Interviewer: What chemical problem does this site pose?

Designer: It mixes two characters. Greasy side chains, several of them aromatic, sit on a helical surface among many acidic ones. A binder has to cover the grease while giving the acids acceptable partners.

Interviewer: Which molecules are we discussing?

Designer: The target is a bacterial DUF3791 domain-containing protein, and the binder is a nanobody. Numbers simply count along each chain as shown, not by an antibody scheme. All of this is computed: a structure prediction model's interface score, not a laboratory assay, decides whether a substitution counts as better or worse.

Target sequence: MDKKLIRYTVACVNEFAANKSLTEKQAFYYLCNHGAMDFLVEFYDVEHTLSFEDAINDLTLVSQQNGGKIQ

Starting nanobody: EVQLVESGGGLVQPGGSLRLSCVGSGRGFSDAIVGWYRQAPGQEPEFLARISMLGRSSYADSVKGRFTISRDLAKSTVYLQMDYLKPEDTAVYYCNALLRGGGGEAWGQGTQVTVSS

The predicted pose of the binder on its target:
Amino acid sequence: MDKKLIRYTVACVNEFAANKSLTEKQAFYYLCNHGAMDFLVEFYDVEHTLSFEDAINDLTLVSQQNGGKIQ
Amino acid sequence: EVQLVESGGGLVQPGGSLRLSCVGSGRGFSDAIVGWYRQAPGQEPEFLARISMLGRSSYADSVKGRFTISRDLAKSTVYLQMDYLKPEDTAVYYCNALLRGGGGEAWGQGTQVTVSS
């Protein structure tokens, strides 16, 4: 479980970075600062069953709901 | 298209309780991650609680121990039980759904909660 969670979280950060044209470090800090990393960890049971497209959409919306400006 | 309707708001004294309901209709509500937010005048919206279709819930630190989110899939309803209410809980409460398959999000119209003596 913990190893799968870590791998999924890293994959989501990398996919978000690619999707938004950010470095992985930029993506990680952005998601952490806007509550999206907490969301991803807490809702792993749902999120890991989704396509990356759906997961990135969730991360984008959660970030925006918490003040993030990246679309 | 998913539509959300909140209800259950009202006036309550400090220390009181309210249960808010968010009734969802339309395709995709049963698969959605549903949350509650609140907004007081002149302030940014505040995340409160979120629940998945699998029943996993999470809470903002500000409401842990006082608020409980729950879900009845058969009734297409998500609840927010609010206990030990304080005047600072006064706000319009909104439910939100994160939709699958590129559906984006849906918001309800909001329900007013006022906590006052």

Interviewer: The first candidate is Glu105→Gln, in CDR3. Glu105 packs against the target's Leu61 and hydrogen-bonds to its Gln65. Compare the variant with the working design: which is predicted to bind more tightly?

Designer: The Gln105 variant, so it becomes the working design. Gln105 keeps both contacts, so they don't explain the gain. Removing a negative charge that faces an acid-rich surface is a likely reason.

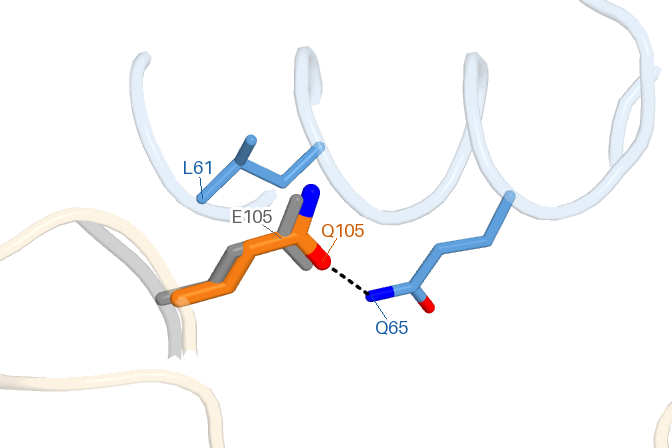
Glu105→Gln beside the target's Leu61 and Gln65, with the old side chain in gray, the new one in orange and the target residues in blue. The close-ups each come from a single predicted structure, whose polar contacts are dashed; only those that persist from model to model count as bonds in the text.

Interviewer: Next is Leu54→Phe, in CDR2, where Leu54 packs on the target's Val46. True or false: the variant is predicted to bind less tightly than the working design.

Designer: False; predicted binding is roughly equal, and Leu54 stays. Phe54 reaches Asp45 as well as Val46, but the extra contact brings no predicted benefit. Perhaps touching an acid offers an aromatic ring little.

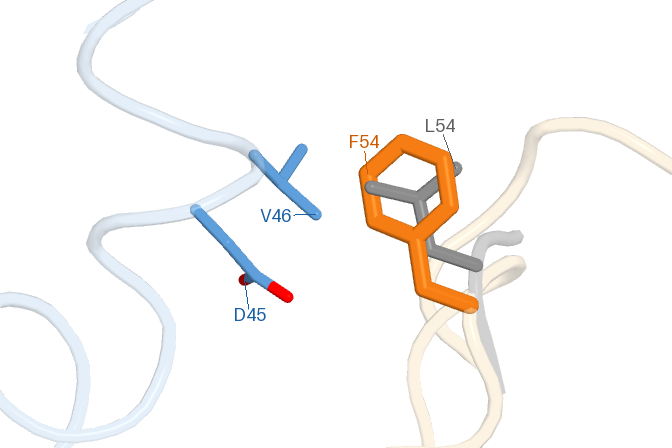
Leu54→Phe near the target's Asp45 and Val46.

Interviewer: Ser52→Phe is also in CDR2. Ser52 is a small residue resting on the target's Phe43. In which direction does the substitution push predicted binding?

Designer: Downward, and by a lot, so Ser52 stays. The model no longer settles on a trustworthy placement, which leaves no new contacts to read. Phe is much bulkier than Ser, and there may be no room for it.

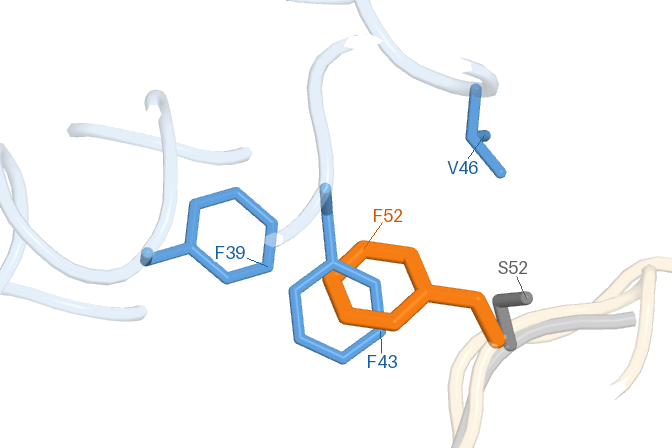
Ser52→Phe, laid onto the earlier design's pose, near the target's Phe39, Phe43 and Val46.

Interviewer: Back to CDR3 with Gln105→Asn. Gln105 packs on the target's Leu61 and hydrogen-bonds to Gln65. Which way does predicted binding move, if at all?

Designer: Downward: it deteriorates, and Gln105 is kept. Asn105 retains both contacts, so they don't account for the loss. Elsewhere, the binder's Ser58 stops packing on the target's Phe43. Asn is shorter than Gln, which may make the same contacts less favorable.

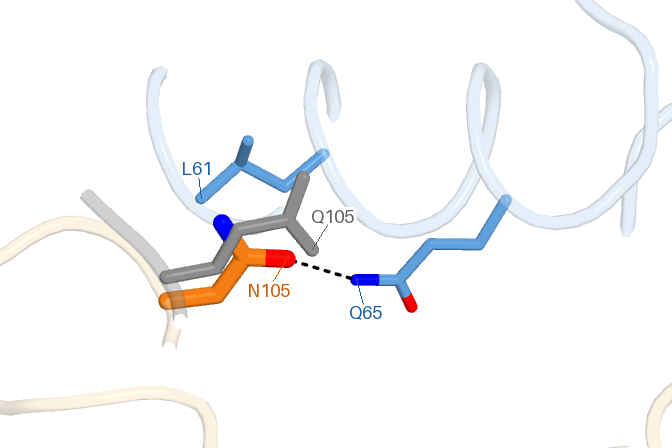
Gln105→Asn beside the target's Leu61 and Gln65.

Interviewer: Arg56→Thr, in CDR2, removes a salt bridge to the target's Asp45. I need a binder predicted to be at least as good as the working design. Does this candidate clear that bar?

Designer: Yes, and it surpasses it, so Thr56 is carried forward. Thr56 hydrogen-bonds to Asp45 and packs on Phe43, while the binder's Leu54 now also packs on Asp45. A small side chain that is part polar and part greasy seems to suit this mixed spot better than a long charged one.

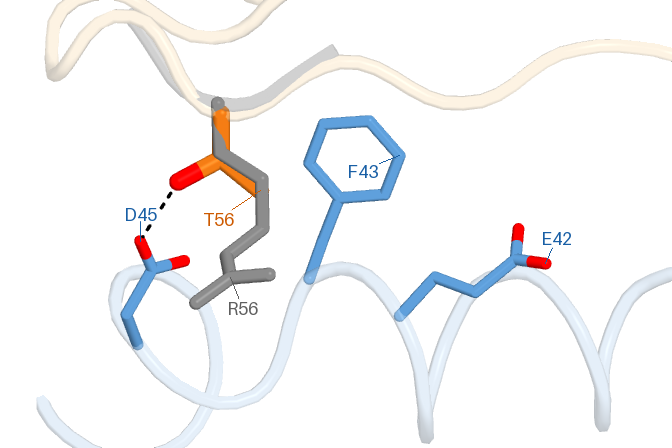
Arg56→Thr near the target's Glu42, Phe43 and Asp45.

Interviewer: With Thr56 in place, Leu54 packs on both Asp45 and Val46 of the target. The candidate is Leu54→Pro. Does the substitution improve the predicted binder?

Designer: It appears not; predicted binding worsens greatly, and Leu54 remains. Pro54 still packs on Val46 but loses Asp45, and the neighboring Met53 loses its own packing on Val46. Pro's compact ring probably covers less of the surface than Leu does.

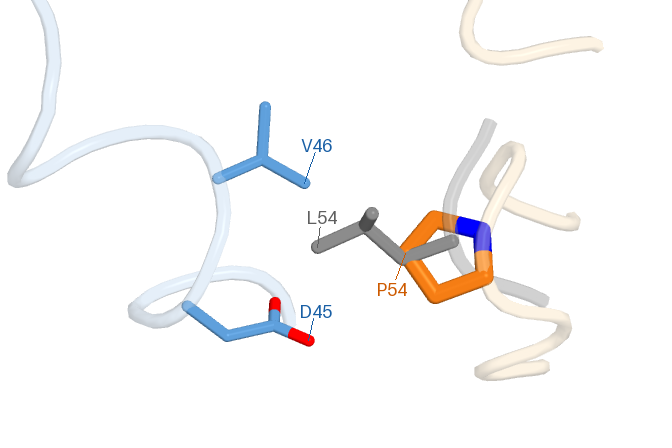
Leu54→Pro near the target's Asp45 and Val46.

Interviewer: Ser52 is up again, still packing on the target's Phe43, this time as Ser52→Leu. Which is predicted to bind more tightly, the variant or the working design?

Designer: The working design, by a wide margin, so Ser52 stays. Again the model offers no placement it trusts. Leu is greasy but not aromatic, so the shared difficulty with Phe is more likely size than aromaticity.

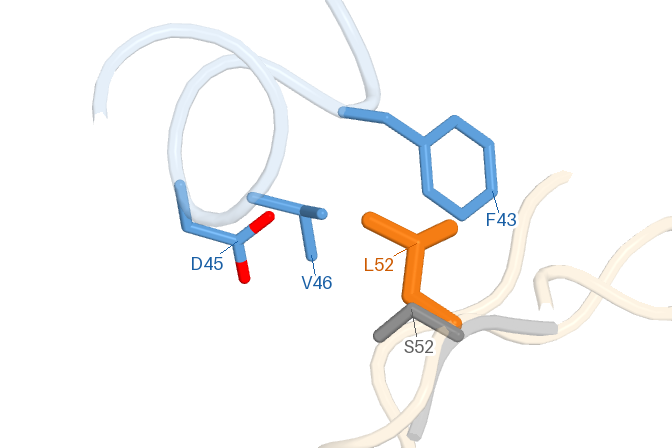
Ser52→Leu, laid onto the earlier design's pose, near the target's Phe43, Asp45 and Val46.

Interviewer: Then Ser52→Tyr, which is large but carries a hydroxyl, as Ser does. The contact at stake is the same packing on Phe43. True or false: it is predicted to bind less tightly.

Designer: True, and far less tightly; Ser52 is retained. There is no reliable pose here either. Restoring a hydroxyl doesn't rescue a large side chain, which again points to bulk as the likely problem.

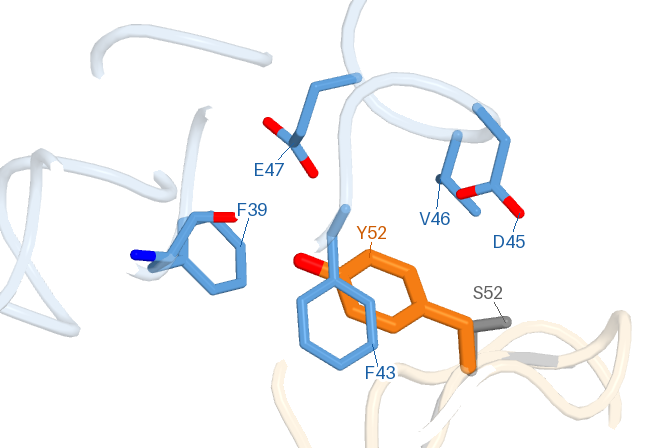
Ser52→Tyr, laid onto the earlier design's pose, near the target's Phe39, Phe43, Asp45, Val46 and Glu47.

Interviewer: Now CDR1, with Ile33→Glu. Ile33 packs on the target's Phe39 and Val46. Where does this push predicted binding?

Designer: Sharply downward, so Ile33 stays. The model cannot place this variant with confidence. The likely reason is that a negative charge replaces a greasy side chain that was touching greasy partners, on a target already rich in acids.

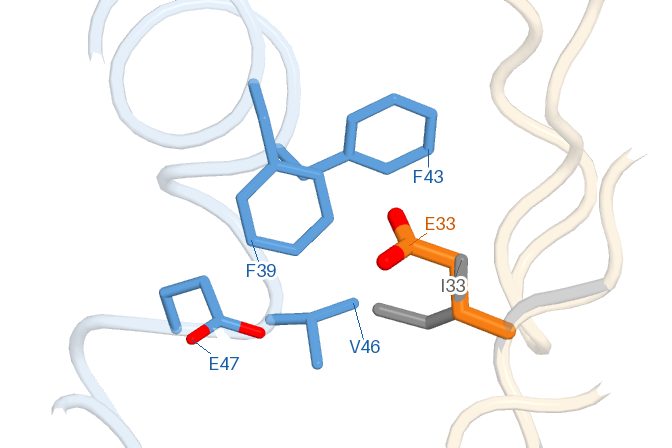
Ile33→Glu, laid onto the earlier design's pose, near the target's Phe39, Phe43, Val46 and Glu47.

Interviewer: Thr56→Val swaps a hydroxyl for a methyl at nearly the same size. Thr56 packs on the target's Phe43 and hydrogen-bonds to Asp45. What direction, if any, does predicted binding take?

Designer: Downward, with a large deterioration, and Thr56 is kept. Val56 makes only slight contact with Glu42 and Phe43, and Leu54 gives up its packing on Asp45. Val cannot replace the side-chain hydrogen bond, which probably matters beside an acid.

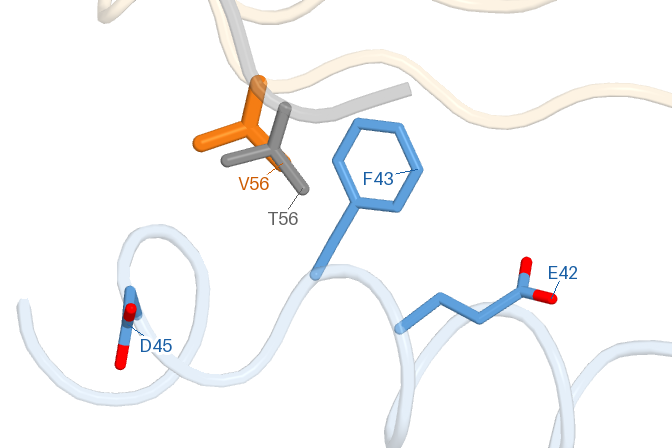
Thr56→Val near the target's Glu42, Phe43 and Asp45.

Interviewer: Gly104→Asp is in CDR3, where Gly104 only grazes the target's Leu61. Does this candidate clear the bar of matching the working design's predicted binding?

Designer: No, it falls far short, and Gly104 stays. Asp104 grazes Leu61 just as Gly104 did, but there are losses elsewhere: Thr56's hydrogen bond to Asp45, Gln105's packing on Leu61 and Trp107's packing on Gln65. An added negative charge near an acidic surface is a plausible cause.

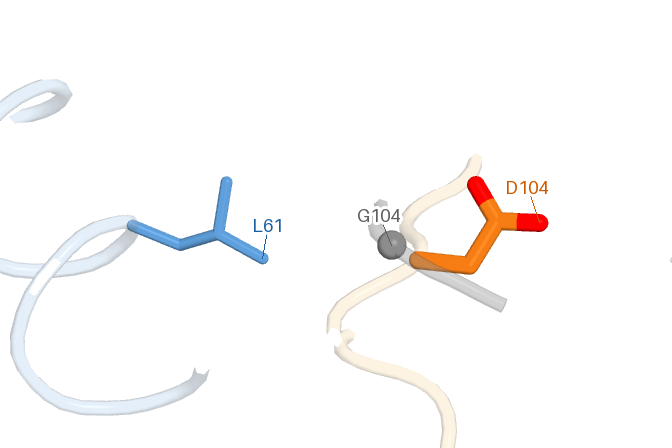
Gly104→Asp beside the target's Leu61.

Interviewer: In CDR2, Ser58 hydrogen-bonds to the target's Glu42 and packs on Glu42 and Phe43. Is the predicted binder improved by Ser58→Ile?

Designer: It appears not; predicted binding worsens, so Ser58 remains. Ile58 still packs on both residues but has no hydrogen bond to Glu42. Greasy bulk probably doesn't repay that lost polar contact.

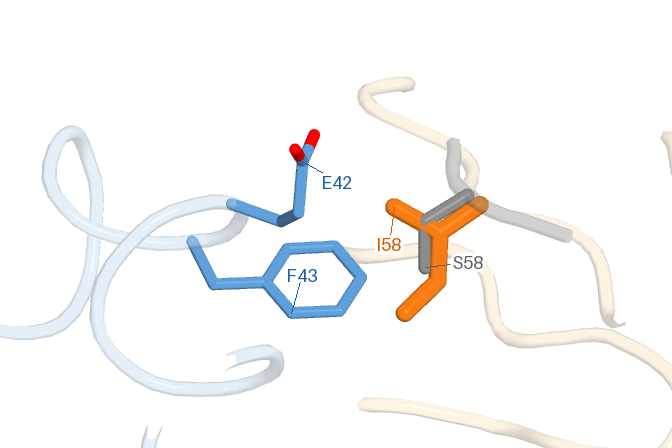
Ser58→Ile near the target's Glu42 and Phe43.

Interviewer: The next candidate is Leu98→Ser, in CDR3. Leu98 packs on the target's Phe39 and Leu61. Which is predicted to bind more tightly, the variant or the working design?

Designer: The working design, by a large margin; Leu98 stays. The variant gets no dependable pose. Ser is small and polar, so it likely cannot supply the greasy contact that Leu98 provides.

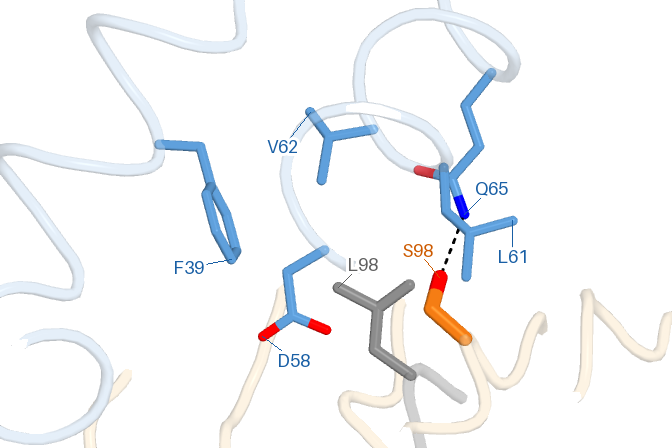
Leu98→Ser near the target's Phe39, Asp58, Leu61, Val62 and Gln65.

Interviewer: Leu54→Phe returns, now in a design with Thr56, where Leu54 packs on the target's Asp45 and Val46. True or false: it is predicted to bind less tightly.

Designer: True this time, and Leu54 is kept. Phe54 holds Val46 but loses Asp45. The earlier test, with Arg56 present, came out even, so the effect seems to depend on the surroundings. Phe's larger size may fit less well beside Thr56.

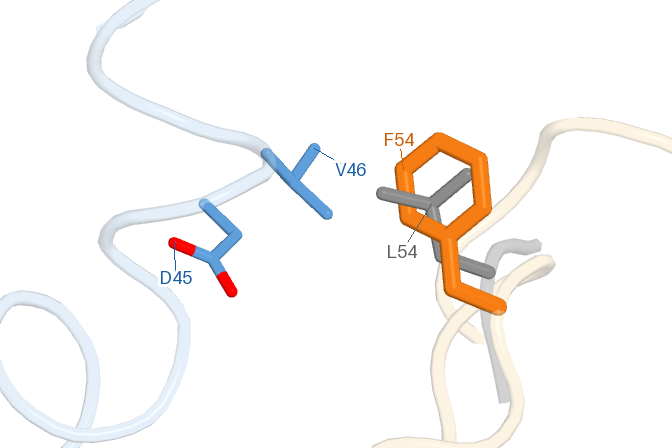
Leu54→Phe, in the design carrying Thr56, near the target's Asp45 and Val46.

Interviewer: Asn96→Ile is in CDR3, where Asn96 hydrogen-bonds to the target's Gln65. In which direction does it push predicted binding?

Designer: Downward, so Asn96 stays. Ile96 merely grazes Gln65, and the binder's Trp107 loses its packing on that same residue. A greasy side chain cannot replace the hydrogen bond to a polar partner, which is the likely reason.

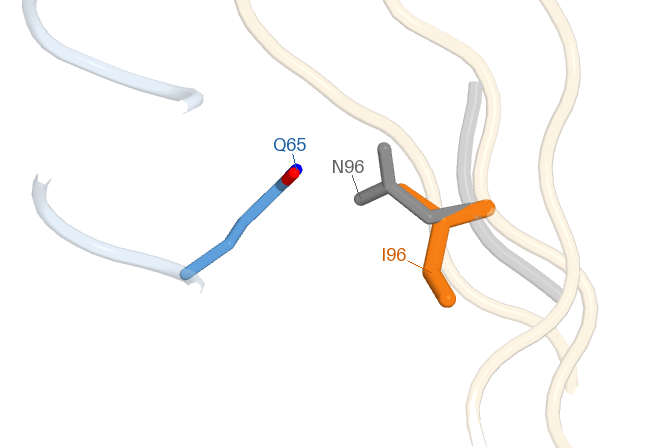
Asn96→Ile beside the target's Gln65.

Interviewer: Arg100→His is in CDR3 too. Arg100 forms salt bridges with the target's Glu47 and Asp58 and packs on Leu50. Which way does predicted binding go, if it changes?

Designer: Upward: it improves, and His100 joins the working design. His100 packs on Leu50 and Asp54 and hydrogen-bonds to Asp58. Leu98 also gains packing on Asp58, and Gly101 gains a backbone hydrogen bond to Asp54. The smaller, aromatic side chain may suit this mixed spot better, even without the salt bridges.

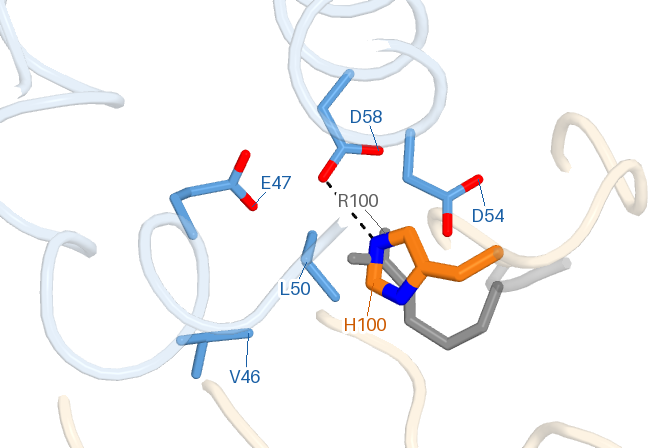
Arg100→His near the target's Val46, Glu47, Leu50, Asp54 and Asp58.

Interviewer: So which design is the overall best?

Designer: The one carrying Gln105, Thr56 and His100. It is predicted to be far better than the starting nanobody, with a confidently modelled interface. Whether it really binds is unknown.

Final nanobody: EVQLVESGGGLVQPGGSLRLSCVGSGRGFSDAIVGWYRQAPGQEPEFLARISMLGTSSYADSVKGRFTISRDLAKSTVYLQMDYLKPEDTAVYYCNALLHGGGGQAWGQGTQVTVSS

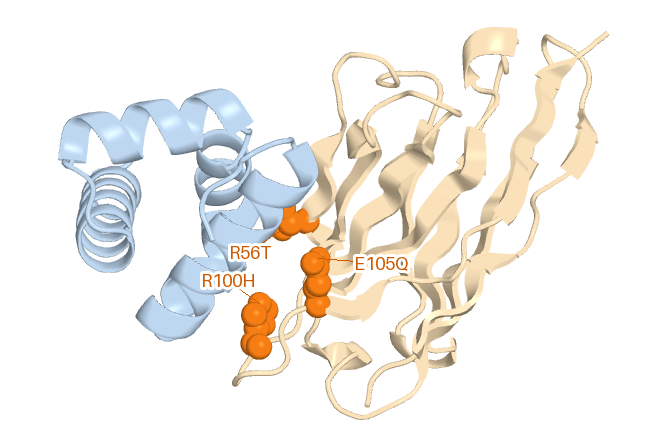
The whole final complex, with the target in pale blue, the binder in pale orange and the side chains that differ from the start as orange spheres.

Interviewer: What does this target want from a binder?

Designer: The predictions favor greasy side chains at 33 and 98, covering the target's Phe39 and its neighbors, though each position rests on a single substitution. Leu is the best choice seen at 54: Pro is far worse, and Phe is neutral or worse depending on context. Position 52 wants to stay small, since Phe, Leu and Tyr all fail there.

Around the rim, they favor modest polar groups: Thr at 56, Ser at 58, Asn at 96, Gln at 105 and His at 100. Thr56 does better than both Arg, which has charge without compactness, and Val, which has the size without the hydroxyl. At 105, Gln does better than both Glu and the shorter Asn.

What to avoid is added negative charge, which looks harmful at 33 and 104, while removing it helps at 105. Nor should salt bridges be assumed best against acids: at 56 and 100, giving up Arg is predicted to help. Contact lists alone don't settle everything, because at 105 they stay the same while the predictions move.